User: The target is a bacterial cupin domain-containing protein.

Target sequence: MPTEAYTSKPQGMIPNSRFPLLVHRNAIPGGGTEAVKSRFRKNGWSNNWEYPGVYHYPHFHSTTHECLGCAAGWMEFNLSVGEGGWTKVRVEAGDVIVMPAGVSHEHIIASDDIMMCGGYAGGRDWDNIQESHLTPDLYYRACKSIMSLPIPDKDPATGEILHEWHEAPSSTDGGWNDWRDGLDASN

Starting binder: MSEFEKLADSMEDMLNSSTKFTRKEMLALSYYLDELERQLQDLMTAKGDSQGSFLSRIFGSFFSSGKKFNTKTIREMLDAFKELYDELNK

Folding the sequences together gives this model.
């Protein structure tokens, strides 16, 4: 099972995450909505849904980590990760994205038969944040919420430990230190 | 008429025009739902509710409780969005 990893750092009013975004290729061969949702539930990523994509505007969650599984067709996301700050990632039936809280995602284009399934670590409720709606105070609160989230016990696709997240730099390394120092010094 | 009301009316007309929809038409209906949700988010933010957790619970209650993406659940979501819109403007 090939796995791609994309690192990120805070940009503008998008917090992003110290954890890499993961793409597991063909993790659930053939897809299928029940197979994808069942796999996510089994691995502790519940509060599941199905929908023909994600929202067609950039948004992120501050209250939970998310996983996305392509159940049918294909789609392309714009994700706030990678060296250029944004990366277009295409998924097809069987692929799974492990999306840490704070990463902005946007539906760009999809096949006519697209179906996505989602899940949330520990079955947490999710919020929906657009960068353009944030004030400095709301950004600070979103960052604190993201930083408070535990690493989930299991990967949503494999059911194994999320080694890549446990190996991620501490909050005192890189861009996360910068936002914390700035927020603590203000208001 | 507001942008929300125009889009909601168009979606209502589409839903009323048939009892069965192609996959392409179902995808188009999801684009209408996405845009209505976005406009509700903008309106709620303008009135001081910038987190939008109520909208995420509406989506969750329709889809995460075993409900499928079909015309019945789309109508239920449209009706809920229109009701919320009316509340926010009164």
């Amino acid at each position: 099972m090939p796995t791609e990893a994309y690192t990120s750092k805070p940009q503008g009013m998008i917090p992003n995450s110290r954890f890499p975004l993961l793409v597991h290729r063909n993790a659930i061969p053939g897809g299928g909505t029940e197979a994808v949702k069942s796999r996510f539930r089994k691995n502790g990523w519940s509060n599941n849904w199905e929908y023909p994509g994600v929202y067609h505007y950039p948004h992120f969650h501050s209250t939970t980590h998310e996983c996305l599984g392509c159940a049918a067709g294909w789609m392309e996301f714009n994700l706030s990760v990678g060296e250029g700050g944004w990366t277009k990632v295409r998924v097809e039936a069987g692929d799974v994205i492990v999306m840490p809280a704070g990463v902005s995602h946007e539906h760009i284009i999809a096949s006519d038969d697209i179906m996505m399934c989602g899940g949330y670590a520990g079955g947490r409720d999710w919020d929906n944040i657009q960068e353009s709606h944030l004030t400095p105070d709301l950004y600070y609160r979103a960052c604190k919420s993201i930083m408070s989230l535990p690493i989930p016990d299991k990967d949503p696709a494999t059911g194994e430990i999320l080694h890549e997240w446990h190996e991620a730099p501490s909050s005192t390394d890189g861009g996360w230190n910068d936002w914390r120092d700035g927020l603590d010094a203000s208001n | 008429m507001s942008e929300f009301e125009k889009l909601a009316d168009s979606m209502e007309d589409m839903l009323n025009s048939s009892t069965k929809f192609t996959r392409k038409e179902m995808l188009a209906l999801s684009y209408y739902l996405d845009e209505l949700e976005r406009q509700l988010q903008d309106l709620m933010t303008a009135k001081g509710d910038s987190q939008g957790s109520f909208l995420s619970r509406i989506f969750g209650s329709f889809f995460s409780s075993g409900k499928k993406f079909n015309t019945k659940t789309i109508r239920e979501m449209l009706d809920a969005f229109k009701e919320l819109y009316d509340e926010l403007n009164k």

All structures and effects here are computed rather than measured, with each effect drawn from a comparison of predicted interfaces.

What's the verdict on mutating the binder's Asp34 to Asn, Ser56 to Lys, Phe59 to Leu and Lys68 to Leu?

Reply: Unfavourable, with weaker predicted binding, so the starting design remains the baseline. There, Asp34 in helix 2 hydrogen-bonds to the target's Tyr51 and His56, while Ser56 and Phe59 lie against target Trp126. The mutant has no reliable placement, and no single mutation can be blamed.

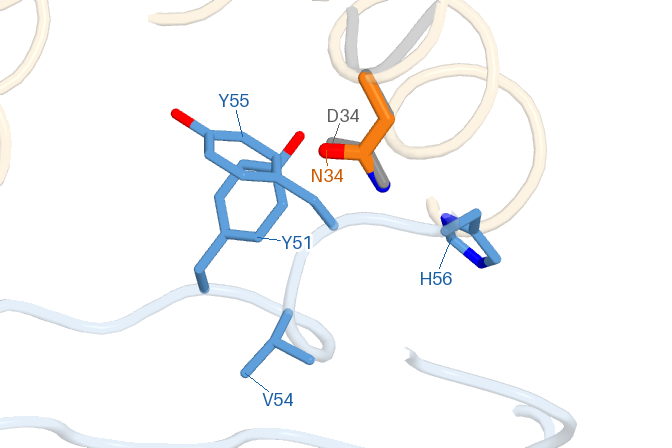
Asp34 to Asn, overlaid on the earlier pose, with the old side chain gray, the new one orange and target Tyr51, Val54, Tyr55 and His56 blue. In every panel, a dashed line is a polar contact in that particular model; the discussion ignores those that don't recur across predictions.

User: Estimate whether Gln51 to Leu improves, impairs or maintains predicted binding.

Reply: It likely maintains predicted binding, and the baseline stays. Neither side chain at this loop position touches the target consistently, which probably explains the indifference.

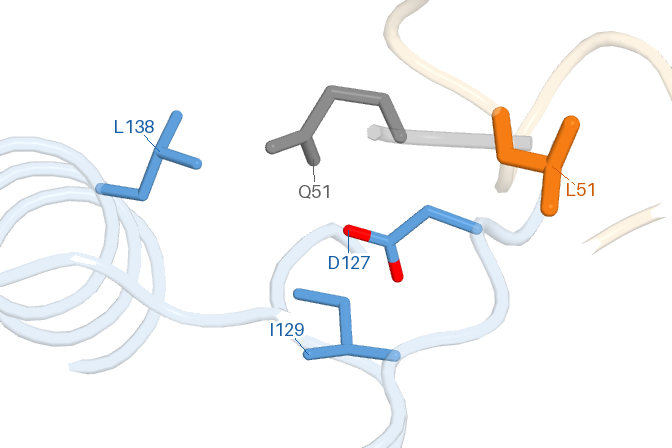
Gln51 to Leu, with target Asp127, Ile129 and Leu138.

User: Is weaker binding expected with Ser30 to Asn, Arg38 to Lys, Asp42 to Ala and Phe69 to Met?

Reply: Yes, much weaker binding is predicted, and the mutant is dropped. In the baseline, Ser30 and Phe69 both rest on the target's Tyr51 and Pro52, Arg38 lies against its Tyr57, and Asp42 hydrogen-bonds to its His133. With all these sites altered, the model cannot dock the binder convincingly.

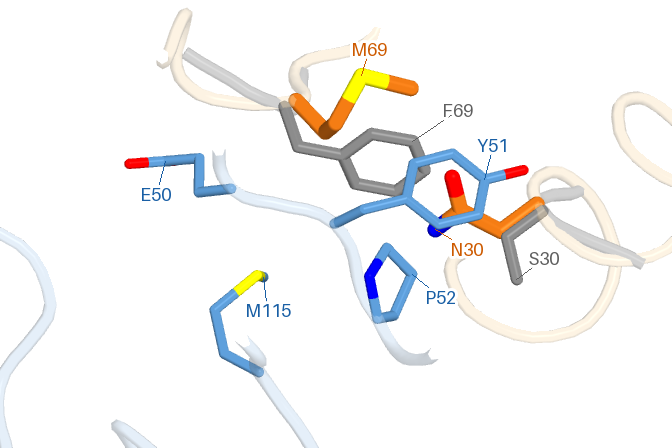
Phe69 to Met and Ser30 to Asn, overlaid on the earlier pose, with target Glu50, Tyr51, Pro52 and Met115.

User: What happens to binding with Leu27 to Lys?

Reply: It goes up in the prediction, making this the new baseline. Leu27, in helix 2, packs against the target's Pro52 and Ile114. Lysine still touches Ile114 and adds contact with target Ser111, a salt bridge to Asp112 and a hydrogen bond to the Ala110 backbone. Its carbon chain and charged tip seem well suited to a hydrophobic spot beside an acidic loop.

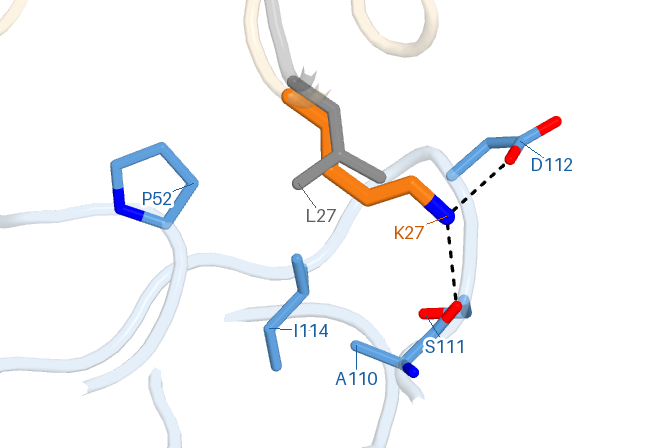
Leu27 to Lys, with target Pro52, Ala110, Ser111, Asp112 and Ile114.

User: Is the mutant with Lys24 to His and Lys68 to Phe predicted to be worse at binding than the baseline?

Reply: Yes, it is predicted to be far worse, and is discarded. Lys24 lies against the target's Asp112, and Lys68 now forms a salt bridge with target Glu34. Removing positive charge near these acids may be the cost, though the mutant's position is too uncertain to confirm that.

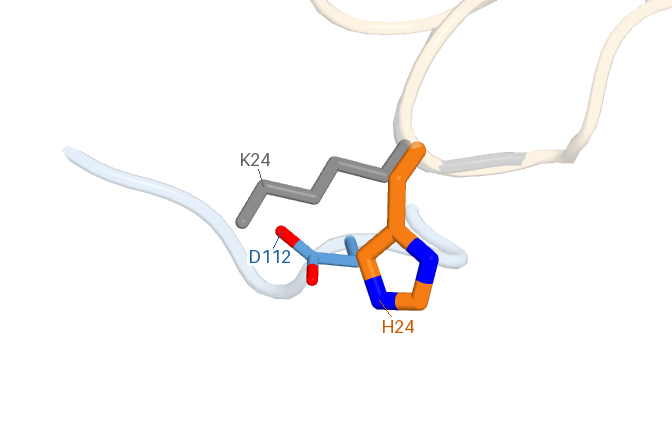
Lys24 to His, overlaid on the earlier pose, with target Asp112.

User: What's the verdict on Arg38 to Lys alone?

Reply: Unfavourable: modelled binding weakens, so arginine stays. Both side chains touch the target's Tyr57, but arginine's flat guanidinium group may suit the ring better. Other contacts also shift, with the binder's Phe63 leaving target Tyr51, so the cause may not be purely local.

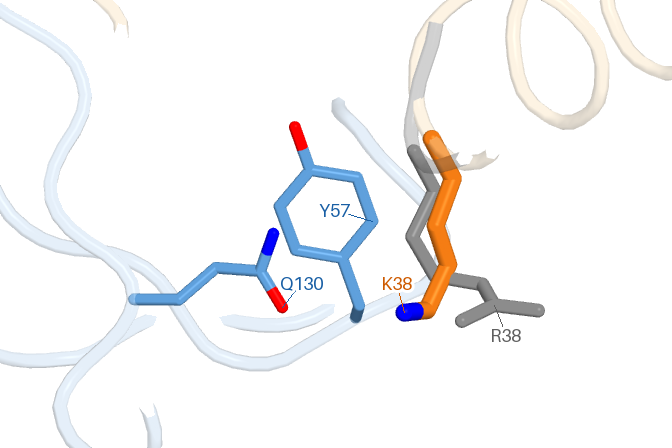
Arg38 to Lys, with target Tyr57 and Gln130.

User: Estimate the effect of Arg23 to Tyr with Tyr31 to Ala.

Reply: The pair is predicted to impair binding severely, and is not kept. In helix 2 of the baseline, Arg23 meets the target's Asp113 and Tyr31 meets its His56. One mutation removes a charge and the other a ring, but with no dependable bound structure their effects cannot be separated.

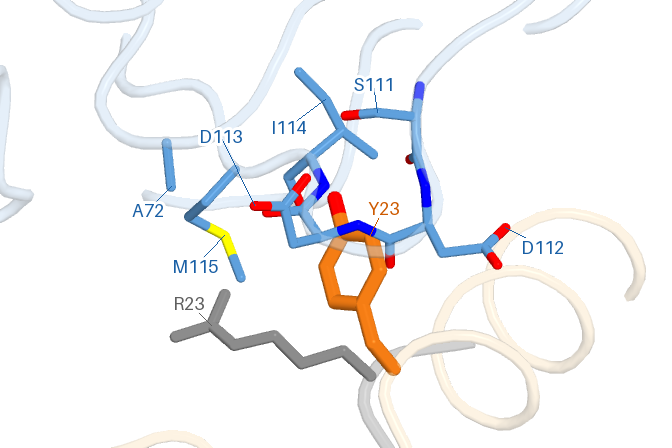
Arg23 to Tyr, overlaid on the earlier pose, with target Ala72, Ser111, Asp112, Asp113, Ile114 and Met115.

User: Is the Arg23 to Gln mutant expected to bind less well than the baseline?

Reply: Yes, far weaker binding is predicted, so Arg23 remains. This mutation alone leaves the binder without a credible placement. Arginine plausibly complements the target's acidic Asp113, although that contact hardly explains so large a drop.

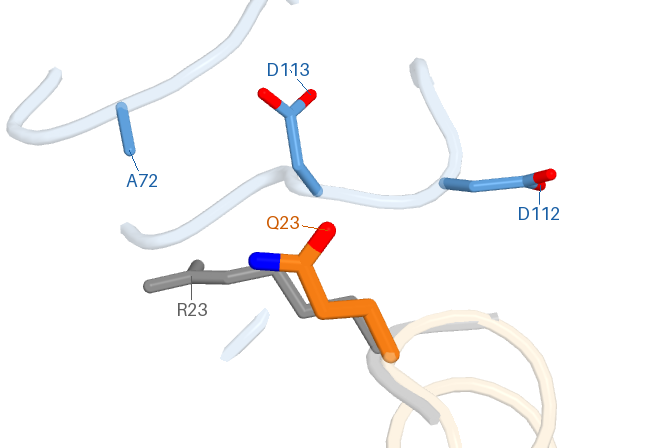
Arg23 to Gln, with target Ala72, Asp112 and Asp113.

User: What happens with Ser56 to Val and Phe63 to Ile?

Reply: Predicted binding falls sharply, and the baseline is unchanged. Ser56, in helix 3, hydrogen-bonds to the backbone of the target's Trp126, while Phe63, in helix 4, packs on target Tyr51. Valine has no hydroxyl and isoleucine no ring, but the mutant's placement is too doubtful to show which matters.

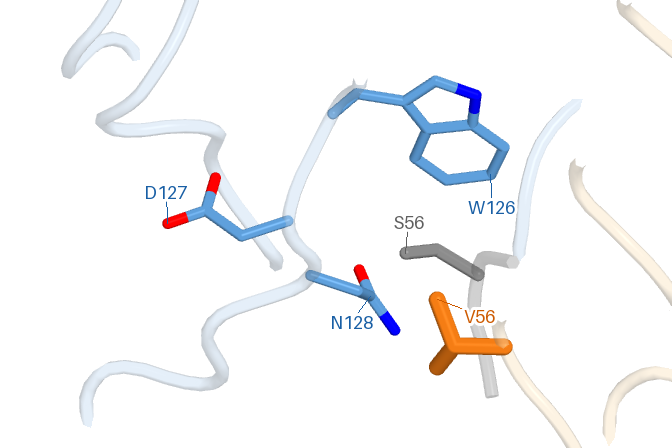
Ser56 to Val, overlaid on the earlier pose, with target Trp126, Asp127 and Asn128.

User: Is the mutant with Glu37 to Asp and Lys68 to Val worse than the baseline?

Reply: Yes, worse in the prediction, so neither carries forward. The shorter Asp37 keeps its contacts with the target's Tyr55 and Tyr57 but loses the hydrogen bond to Asn128. Val68 touches target Glu50 and gives up the salt bridge to Glu34. Either loss could contribute.

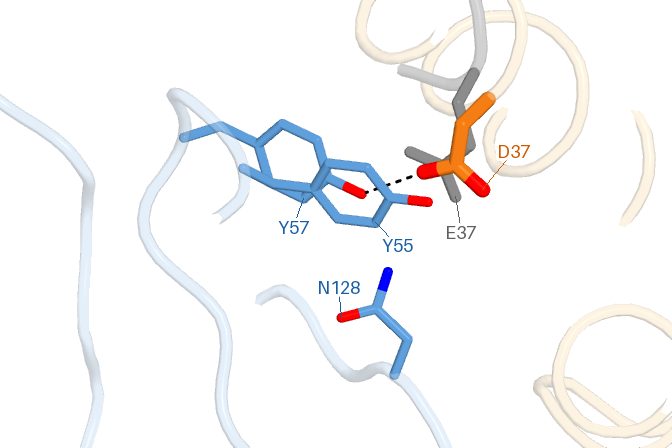
Glu37 to Asp, with target Tyr55, Tyr57 and Asn128.

User: What's the verdict on Arg23 to Ala, Tyr31 to Ser, Arg38 to Ile and Ser56 to Asn?

Reply: Unfavourable, with weaker computed binding, and the baseline stands. Ser31 no longer holds the target's His56, and Asn56 loses the bond to the target's Trp126 backbone. The binder's Lys27 also loses its salt bridge, and its Asp34 the bond to His56. Ala23 and Ile38 still touch target Asp113 and Tyr57, respectively, so the binder can dock without Arg23.

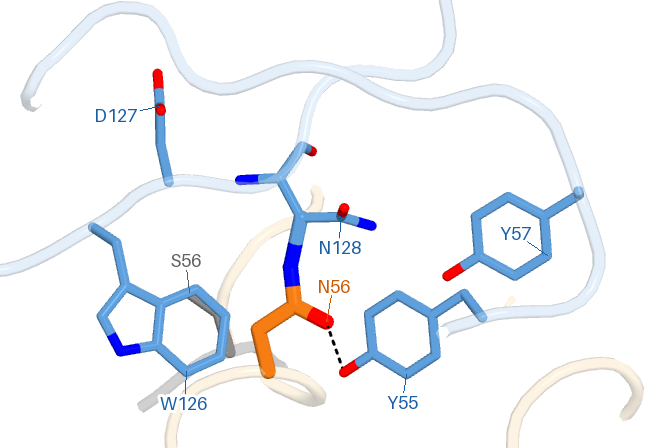
Ser56 to Asn, with target Tyr55, Tyr57, Trp126, Asp127 and Asn128.

User: Estimate the effect of Ser30 to Ala with Ser64 to Ile.

Reply: They are predicted to improve binding, and both join the baseline. Ala30 keeps serine's contacts with the target's Tyr51 and Pro52, including a hydrogen bond made through its own backbone. Ser64, in helix 4, only grazes the target, whereas Ile64 packs on its Asn47 and Trp126. That hydrophobic bulk may help, even as the binder's Phe59 loses its contacts, but neither mutation is tested alone.

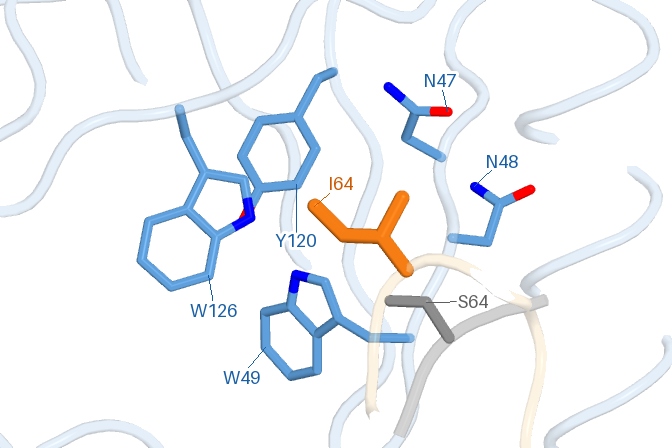
Ser64 to Ile, with target Asn47, Asn48, Trp49, Tyr120 and Trp126.

User: Is weaker binding expected with Glu37 to Val and Phe59 to Lys?

Reply: No, better binding is predicted, and this becomes the baseline. Phe59 is by now an idle loop residue, while Lys59 packs on the target's Trp126 and forms a salt bridge with its Asp125. Val37 gives up glutamate's hydrogen bonds to target Tyr57 and Asn128, but the binder's Gln41, a helical turn away, takes them over. Either the new charge pair or this handover could account for the gain.

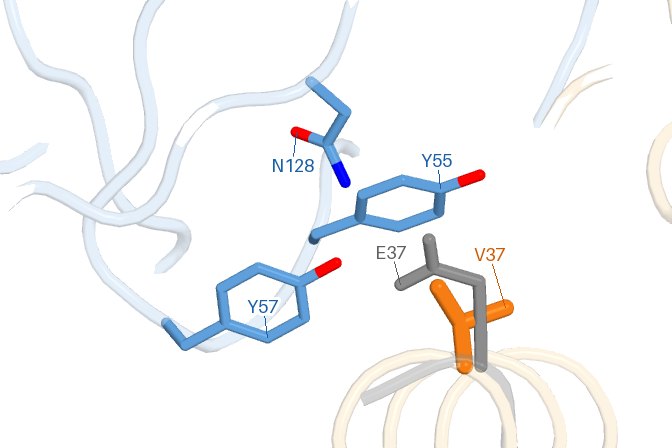
Glu37 to Val, with target Tyr55, Tyr57 and Asn128.

User: What happens to binding with Asp42 to Gln?

Reply: It drops steeply in the model, so Asp42 stays. Aspartate hydrogen-bonds to the target's His133, whereas the longer, neutral glutamine finds no steady partner. The binder's Thr45 also loses its bond to His133, and Gln41 its bond to target Tyr57. The short carboxylate appears to anchor this end of helix 2.

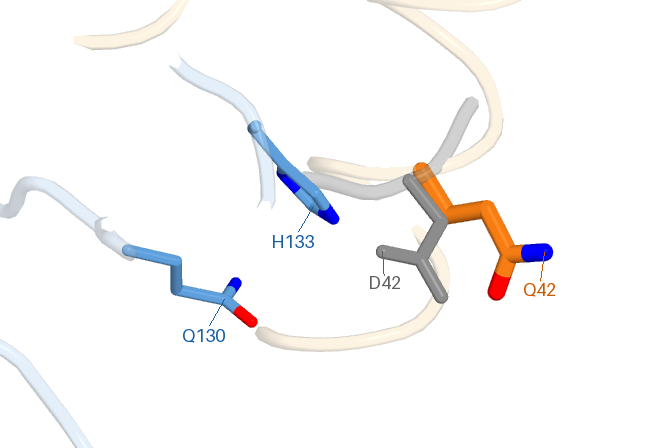
Asp42 to Gln, with target Gln130 and His133.

User: Is the mutant with Lys27 to Arg, Ala30 to Glu, Gln51 to Phe and Ile64 to Ala worse than the baseline?

Reply: Yes, far worse by prediction, and it is set aside. Glutamate may crowd the place where Ala30 meets the target's Tyr51 and Pro52, and arginine may not reproduce Lys27's fit at target Asp112. Alanine also removes the bulk that Ile64 now sets against target Trp49 and Tyr51. These remain guesses, since no trustworthy complex emerges.

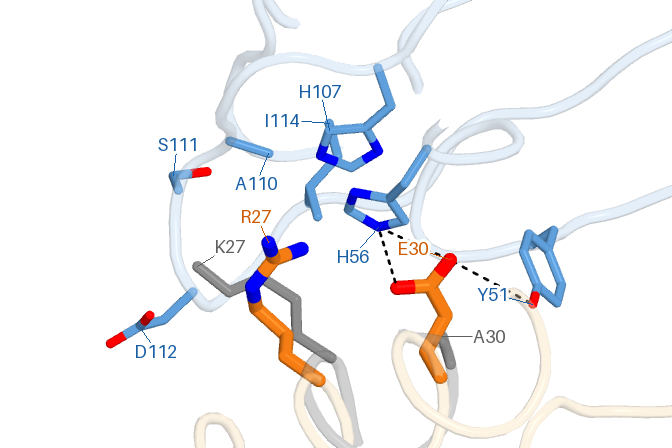
Lys27 to Arg and Ala30 to Glu, with target Tyr51, His56, His107, Ala110, Ser111, Asp112 and Ile114.

User: What's the verdict on Ala30 to Val, Gln41 to Asn, Asp42 to Ala and Ser65 to Thr?

Reply: Strongly unfavourable for predicted binding, so none is kept. Each site loses hydrogen bonding: Val30 to the target's Tyr51, the shorter Asn41 to its Tyr57, Asn128 and Gln130, Ala42 to its His133, and Thr65 to its Asn47 and Asn48. The binder's Thr45 again loses its bond to His133, consistent with an anchoring role for Asp42, though the blame cannot be divided.

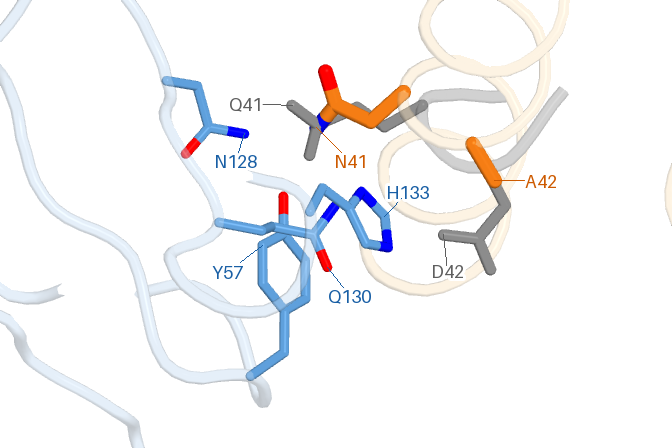
Gln41 to Asn and Asp42 to Ala, with target Tyr57, Asn128, Gln130 and His133.

User: Estimate the effect of Gln41 to Tyr, Gln51 to Tyr, Leu55 to Ile and Phe69 to Ile.

Reply: They are expected to impair binding greatly, and the baseline holds. Tyrosine is unlikely to reproduce Gln41's hydrogen-bond network. Leu55's packing on the target's Trp126 and Phe69's on its Tyr51 and Pro52 may suffer too. With no reliable docking, the cause stays open.

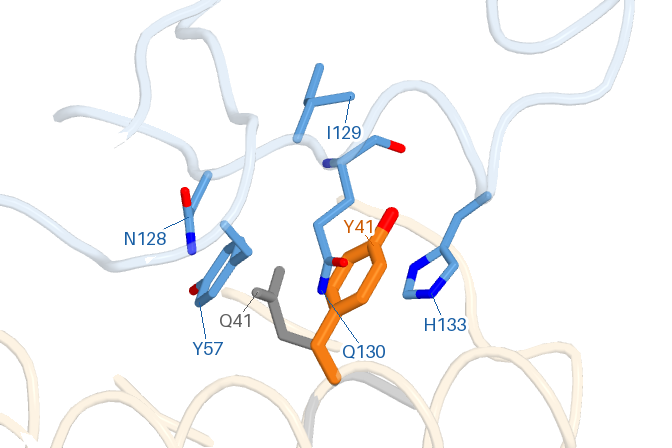
Gln41 to Tyr, overlaid on the earlier pose, with target Tyr57, Asn128, Ile129, Gln130 and His133.

User: Is weaker binding expected with Tyr31 to Lys, Gln51 to Asn, Phe62 to Arg and Phe63 to Ile?

Reply: No, stronger binding is predicted, and all four enter the baseline. In helix 4, Phe62's packing on the target's Tyr55 gives way to a salt bridge from Arg62 to target Asp125. Lys31 keeps the contact with target His56, while binder positions 51 and 63 have no steady contact before or after. The salt bridge is a plausible contributor, but no mutant isolates it.

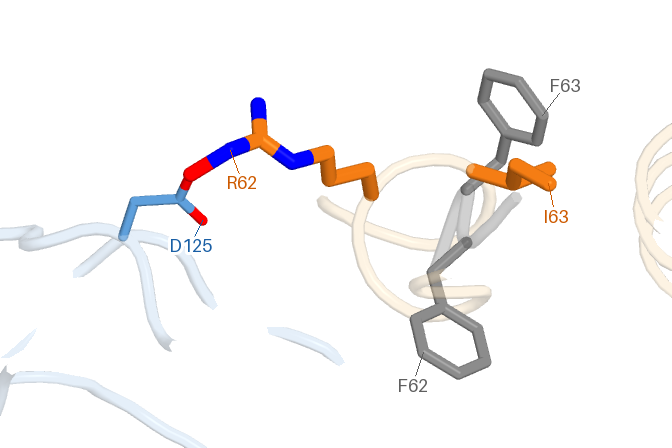
Phe62 to Arg and Phe63 to Ile, with the old binder overlaid on the new pose and target Asp125.

User: Which design is best overall, and what does this target want?

Reply: That last mutant is best, with a confidently modelled interface and far better predicted binding than the start.

Its sequence is: MSEFEKLADSMEDMLNSSTKFTRKEMKALAKYLDELVRQLQDLMTAKGDSNGSFLSRIKGSRIISGKKFNTKTIREMLDAFKELYDELNK

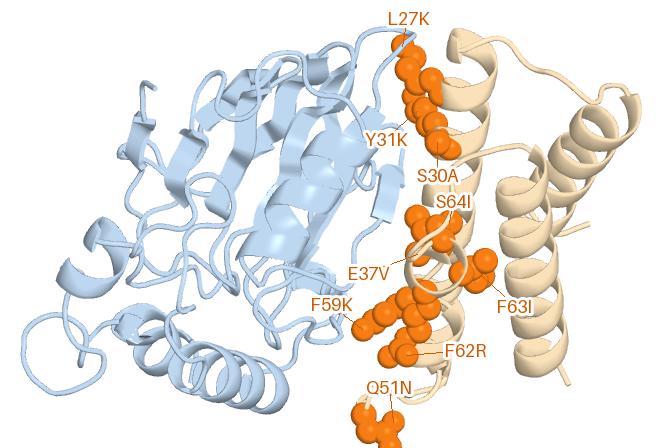
The whole final complex, with the target pale blue, the binder pale orange and side chains that differ from the start as orange spheres.

The predictions favor positive side chains facing the target's acids: the binder's Arg23 at Asp113, Lys24 and Lys27 at Asp112, Arg62 at Asp125 and Lys68 at Glu34. Of these, only Arg23 and Lys27 are supported by single mutations.

Around the target's Trp49, Tyr51 and Pro52, they favor a small residue at binder position 30 and hydrophobic bulk from Ile64 and Phe69. Along helix 2, they favor well-matched polar groups: Asp34 for target Tyr51 and His56, Arg38 against Tyr57, Gln41 for Tyr57, Asn128 and Gln130, and Asp42 with Thr45 for His133.

The changes to avoid, by these predictions, are replacing Asp42, putting glutamine at 23 or swapping Arg38 for lysine. Evidence from combined mutations also cautions against enlarging position 30 or replacing Gln41, Ser56, Lys68 or Phe69.